Changing a nanobody's interface with a DUF3806 protein

The target was a DUF3806 domain-containing protein from Alteromonadaceae.

Target sequence: MTPKELEELMSDCAENAVKTAKDEFDVTLDFSKQSIANVDDLLLSFIDKYHDQALENEAVFTLCNIFGAYTGETMRRFVDNSQWIYDQSNPNAPYVLLGVGENTYAFAGICYERLVNNSETSVQEYFTKALANHQ

Starting nanobody, numbered sequentially rather than by an antibody scheme: QVQLVESGGGLVQAGGSLRLSCAASGIIVRFSSTAWYRQDPGKQRALVARIRLSGRIDYDDSVKGRFTISRDNAKNTVHLQMNSLKPEDTAVYYCNARVVLTRKDYWGQGTQVTVSS

Modelled complex:
């Protein structure tokens, strides 16, 4: 995947997150810092809503990348010199990182940890710490 | 196990309408790029309509104003409303879904649309 294709895909994922939040839960995601608290709740609400559909790993992977992209695109509005990085070291489970300066941030990964750690991991807390490194 | 199952094809007179449906399992259509393709005998599949992951919609020029692609996220289905049908619309129609990052394409088995003059 070219860098340009990855940037377009991440932008499309973030737009999908905005529409999904509004359509499914009547929640506004406006790319503000404050909206990231809503991502924490949306992840759990989405899993609860689809629990009876026996979601497979691919659907959970997709959910995490959708809201991880939203979170990363939100950070990009408050920092300079950022780019998405595509990691294919495992071709069956590729993932993305947001590069900001010399740091990388795993927003999709933190979304996944929140889902498997019974809401003890916070996307908002991770985002706040990540942003603080560049303020 | 991702499966896409098309229905709604058949024989219809020119000027008529058909509604194609694609039931998806193993993916969530809201989080996928979904499309309808057609295949004429001896030719490769050609894009008819696509809903991008962002929600933006593309149509082939030959169907603009006559066909409408839509999705029902509650039923996890994609539809193609085909109006003002012409004999040239005769083909096998396939549902397609592409899941984010893996770039895997999933295809249905196809449904025949036949438009008589």
């Amino acid at each position: 995947m070219t860098p340009k294709e990855l940037e377009e895909l991440m932008s499309d994922c973030a737009e999908n997150a905005v529409k999904t939040a509004k359509d499914e839960f009547d929640v506004t995601l406006d790319f503000s810092k404050q909206s990231i608290a809503n991502v924490d709740d949306l992840l759990l609400s989405f899993i609860d809503k689809y629990h009876d559909q026996a979601l497979e790993n691919e659907a959970v992977f997709t959910l995490c990348n959708i809201f991880g992209a939203y979170t990363g695109e939100t950070m990009r509005r408050f920092v300079d010199n950022s780019q998405w990085i595509y990691d294919q070291s495992n071709p069956n489970a590729p993932y993305v990182l947001l590069g900001v300066g010399e740091n990388t941030y795993a927003f999709a990964g933190i979304c996944y940890e929140r889902l498997v750690n019974n809401s003890e991991t916070s996307v908002q807390e991770y985002f706040t710490k990540a942003l603080a490194n560049h303020q | 196990q991702v499966q896409l199952v098309e229905s709604g094809g058949g024989l219809v007179q020119a000027g008529g309408s058909l509604r194609l449906s694609c039931a998806a399992s193993g993916i969530i259509v809201r989080f996928s790029s979904t499309a309808w393709y057609r295949q004429d005998p001896g030719k490769q599949r050609a894009l008819v309509a696509r809903i991008r992951l962002s929600g933006r919609i593309d149509y082939d020029d030959s169907v603009k104003g006559r066909f409408t692609i839509s999705r029902d996220n509650a039923k996890n289905t994609v539809h193609l409303q085909m109006n003002s049908l012409k004999p040239e619309d005769t083909a096998v129609y396939y549902c397609n879904a592409r899941v984010v990052l893996t770039r895997k394409d999933y295809w249905g088995q196809g449904t025949q649309v036949t438009v008589s003059s």

Nothing here was measured: the structures were predicted, and every statement about binding was inferred from them.

The first step made two changes in the binder's CDR1, I28F and R30Q, and the pair was predicted to be tolerated. I28 had rested against target F46, L55 and A59. The larger phenylalanine kept F46 and A59, left L55, and reached Y50, Q53 and A54. R30 had hydrogen-bonded to target T20 and formed salt bridges with D23 and E24, whereas glutamine kept only a backbone hydrogen bond to N16. Binder R56 also lost its salt bridges to target D12 and E15. The added aromatic contact may have offset these polar losses, but with no net gain the starting design stayed the incumbent, the best so far.

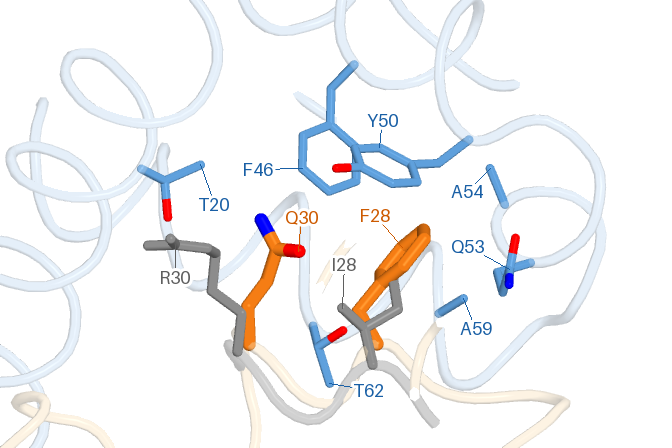
I28F and R30Q near target T20, F46, Y50 and A59, with old side chains gray, new ones orange and target residues blue. Only one of the repeated predictions is pictured each time, with dashes for its possible hydrogen bonds; a bond that most other predictions lack is treated as absent in the text.

The next step combined S54W in CDR2 with R103L in CDR3, and the variant was predicted to bind far worse. S54 had sat against target D12 with a backbone hydrogen bond to K19, and R103 had touched target M1. The variant could not be placed reliably on the target, so there were no new contacts to interpret. Tryptophan may have been too bulky for serine's place, but either change could have been responsible, and both were dropped.

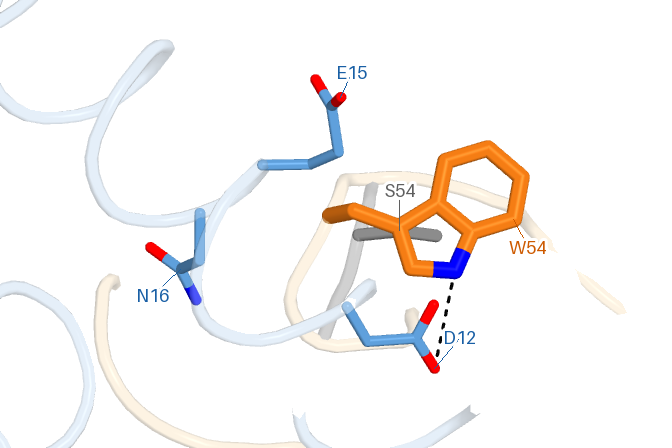
S54W beside target D12, E15 and N16.

Pairing L53H in CDR2 with R103L was predicted to be severely damaging. L53 had nestled among target D12, C13, N16 and I66, and again no dependable binding arrangement emerged. A polar histidine ring plausibly suited that partly hydrophobic patch poorly. However, this step and the previous one shared R103L, which could have explained both results. The incumbent stood.

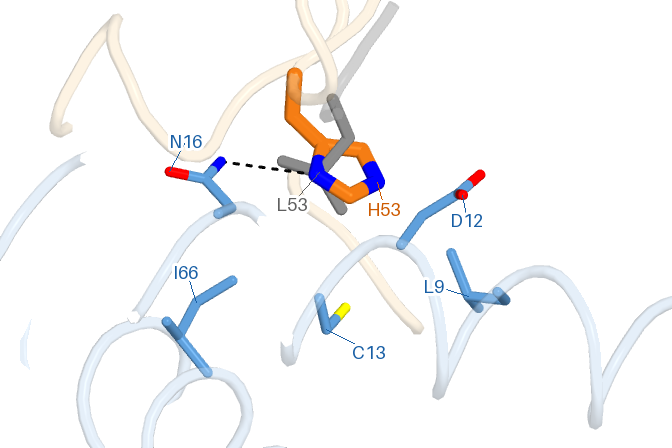
L53H among target L9, D12, C13, N16 and I66.

K104R, in CDR3, was predicted to be tolerated. The lysine had made no consistent target contact, while the longer arginine formed a salt bridge with target E58. Meanwhile, binder R56 lost its bridges to target D12 and E15, so gain and loss may have cancelled. The change was not kept.

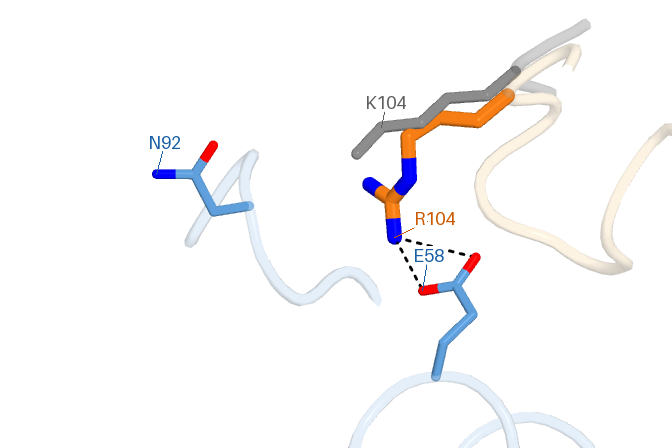
K104R with target E58 and N92.

With L101Y in CDR3, the nanobody was predicted to bind worse. Leucine had lain against target F61, N65, Y86 and V96, with a backbone hydrogen bond to Y86. Tyrosine kept that bond and added one to the backbone of target P94, but no longer packed against Y86 or V96. The new hydrogen bond apparently did not repay the lost nonpolar fit against the target's strands, and leucine stayed.

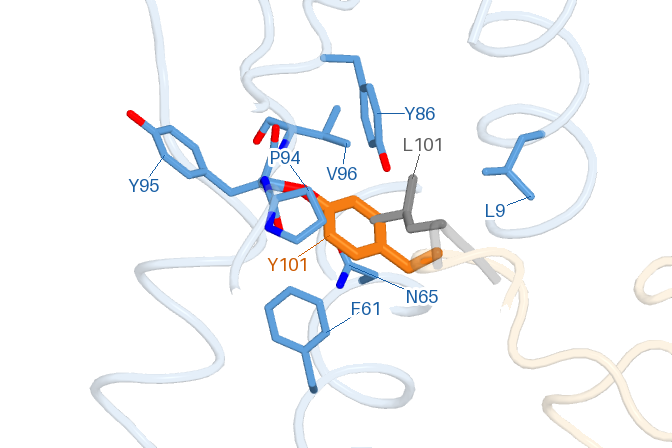
L101Y near target F61, N65, Y86, P94 and V96.

F31D in CDR1 and R56K in CDR2 came next, and together they were predicted to be highly damaging. F31 had been surrounded by target N16, T20, F46, T62, L63 and I66, and R56 had paired with target D12 and E15. No trustworthy complex was obtained for the variant. Putting a carboxylate into a largely hydrophobic pocket seemed the likelier cause, since lysine preserved the charge at position 56, but the changes were not separated. Neither was retained.

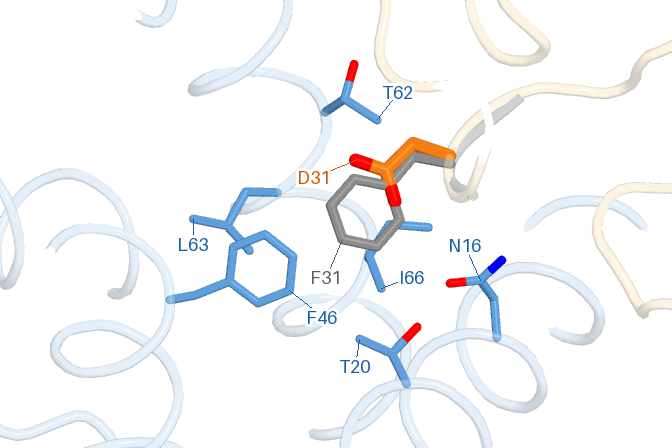
F31D, overlaid on the earlier design's pose, among target T20, F46, T62, L63 and I66.

The CDR3 changes V100P and R103Q were jointly predicted to be advantageous. V100 had contacted target C13 and T62, and proline held both while also reaching L9. Glutamine touched target M1 just as arginine had, and binder F31 lost its contact with target N16. Proline may have helped by covering more nonpolar surface or by stiffening the loop, though the credit belonged to the pair. This variant became the incumbent.

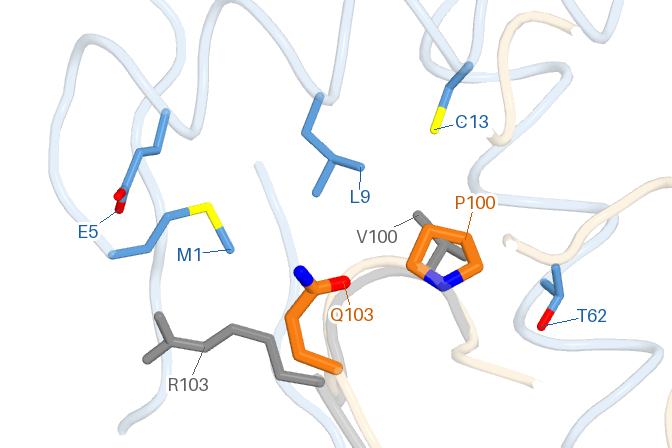
V100P and R103Q with target M1, L9, C13 and T62.

On that background, R30K was predicted to bind worse. Lysine kept the backbone hydrogen bond to target N16, the contact with T20 and the salt bridge to E24. It gave up the hydrogen bond to T20 and all contact with D23, and binder S54 lost its backbone hydrogen bond to target K19. Arginine's broad guanidinium group can engage several partners at once, which probably mattered here. The earlier R30Q had shed more without a net penalty, but I28F may have compensated there. R30 was retained.

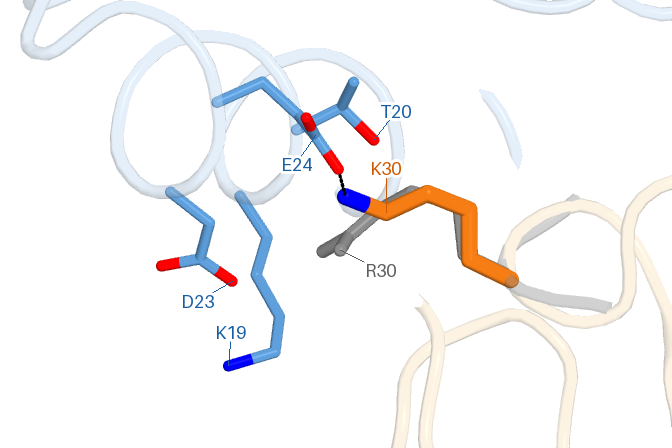
R30K beside target K19, T20, D23 and E24.

F31Y was predicted to be damaging. The ring still met target T20, F46, T62, L63 and I66, and binder R30 gained packing against target E24. Elsewhere, binder I28 came away from target F46, binder L53 from target I66, and binder Q1 lost a backbone hydrogen bond to target E56. The added hydroxyl found no hydrogen-bond partner on the target, so accommodating it may have unsettled the surrounding fit. Phenylalanine stayed.

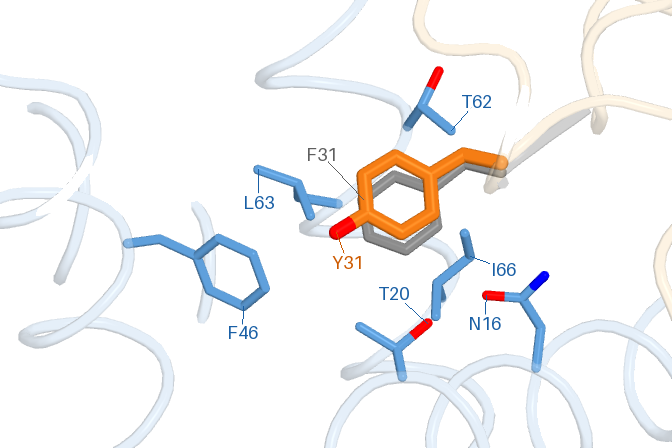
F31Y surrounded by target T20, F46, T62, L63 and I66.

The following step, L101V, gave a design predicted to bind better. Valine preserved the contacts with target N65 and V96 and the backbone hydrogen bond to Y86, while its packing shifted from Y86 to Y95. The gain came even though binder I28 lost contact with target F46, and binder P100 with target L9. A short, beta-branched residue favors an extended backbone and may have sat more comfortably beside the target's strands. V101 joined P100 and Q103 in the new incumbent.

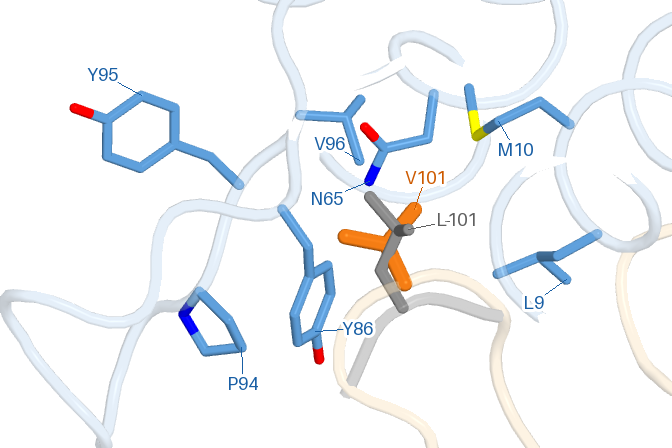
L101V near target N65, Y86, Y95 and V96.

One position along in CDR3, T102S was predicted to be tolerated. Threonine had rested against target P94, while serine, lacking its methyl group, only grazed target E58, Y86 and P94. That looser contact carried no clear cost, suggesting that the packing at this position contributed little. The incumbent kept threonine.

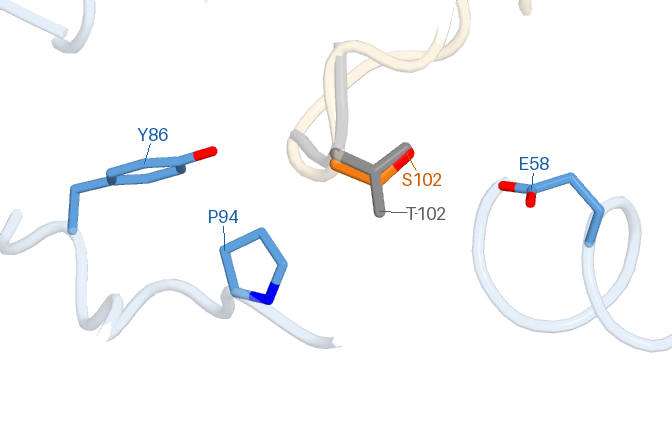
T102S near target E58, Y86 and P94.

S54H together with V101M was predicted to be damaging. Histidine touched target D12 and E15 but lacked serine's backbone hydrogen bond to K19. Methionine left target Y95 and stretched toward L9, M10 and F61. Binder I28 regained target F46, but binder L53 lost target I66, and binder R56 lost its salt bridge to target E15. The larger side chains may have made their new contacts at the expense of CDR2's existing ones, although their separate effects were unknown. The incumbent was unchanged.

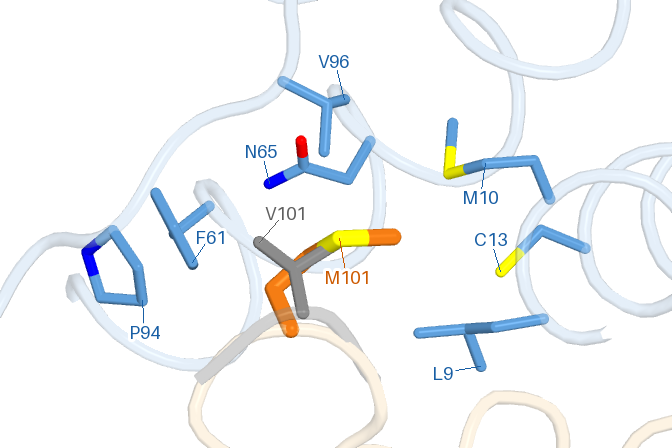
V101M with target L9, M10, F61, N65 and V96.

G55E, in CDR2, was predicted to leave binding about the same. Glycine had had no regular partner on the target, and glutamate placed a negative charge near target D23. Any repulsion seemed minor, perhaps because the side chain could turn toward solvent. It offered no favorable contact either, and was not adopted.

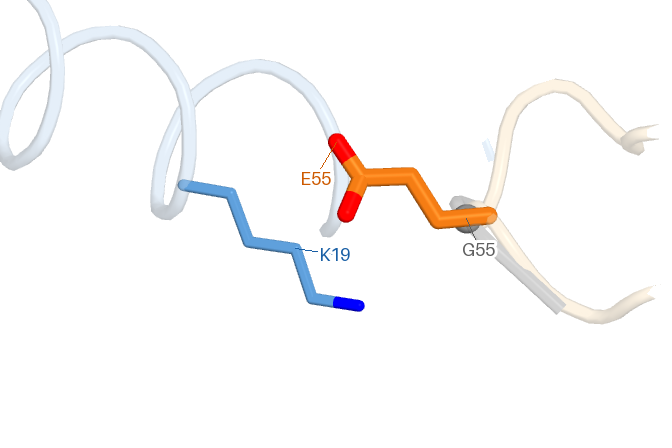
G55E shown with target K19.

When V99Y and V101Y were introduced together in CDR3, the design was predicted to bind far worse. Y99 kept valine's contact with target E58 and added T62. Y101 left target Y95, reached L9, M10 and C13, and hydrogen-bonded to the backbone of N65. However, binder I28, L53 and P100 lost their contacts with target A59, I66 and C13, respectively. The two large rings probably crowded out other parts of the binder. That fitted the earlier L101Y result, though Y99's share remained unknown, and both valines stayed.

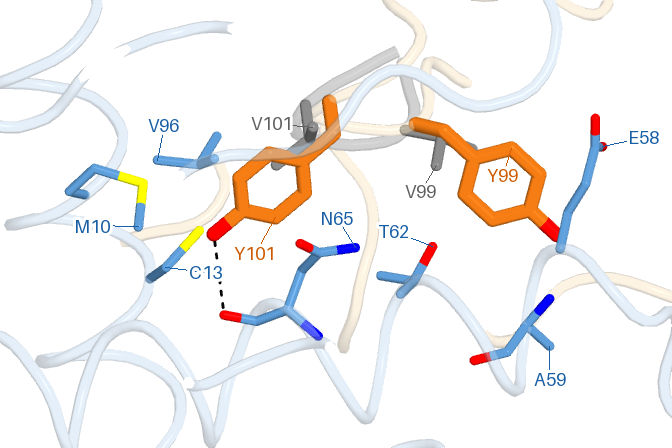
V99Y and V101Y among target M10, C13, E58, T62, N65 and V96.

V99I was predicted to be tolerated. Isoleucine leaned on target E58 as valine had, and its extra carbon found no new partner. The incumbent therefore kept valine.

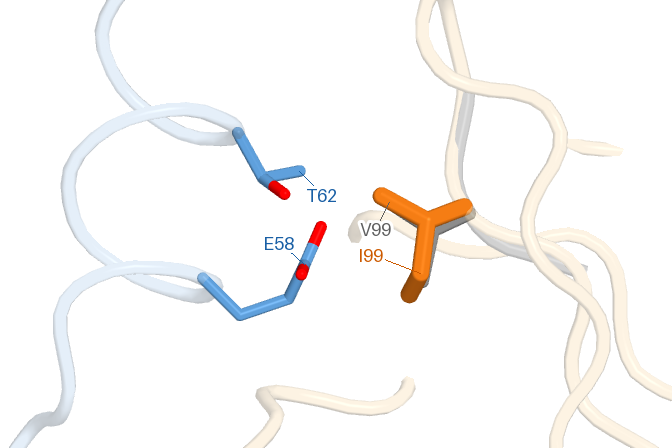
V99I beside target E58 and T62.

The best design overall carried V100P, L101V and R103Q, all in CDR3. It was predicted to bind far better than the starting nanobody, and its interface was modelled with confidence.

Final sequence: QVQLVESGGGLVQAGGSLRLSCAASGIIVRFSSTAWYRQDPGKQRALVARIRLSGRIDYDDSVKGRFTISRDNAKNTVHLQMNSLKPEDTAVYYCNARVPVTQKDYWGQGTQVTVSS

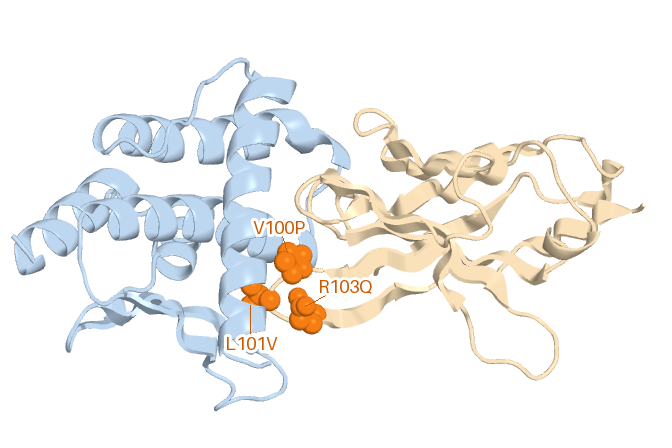
The whole final complex, with the target pale blue, the binder pale orange and the side chains changed by V100P, L101V and R103Q as orange spheres.

For this target, the predictions favored a snug hydrophobic center bordered by positive charge. The center needed phenylalanine at binder position 31, against target F46, L63 and I66, with leucine at 53 against target C13 and I66, and it extended through binder I28 to target L55 and A59. At the border, arginine at 30 engaged target T20, D23 and E24, arginine at 56 paired with target E15, and a small serine at 54 lay against target D12. In CDR3, the predictions preferred compact residues: proline at 100, tested only alongside glutamine at 103, and valine at 101, beside target Y95 and V96 with its backbone bonded to Y86.

The predictions argued against a hydroxyl on the ring at 31, lysine at 30 and tyrosine at 101. Aspartate at 31, histidine at 53, bulky residues at 54, tyrosine at 99, methionine at 101 and leucine at 103 also looked worth avoiding, although each appeared only in paired changes. Binder positions 55, 99, 102 and 104 each accepted a substitution without predicted benefit, and larger side chains that reached more of the target often did so while other contacts slipped away.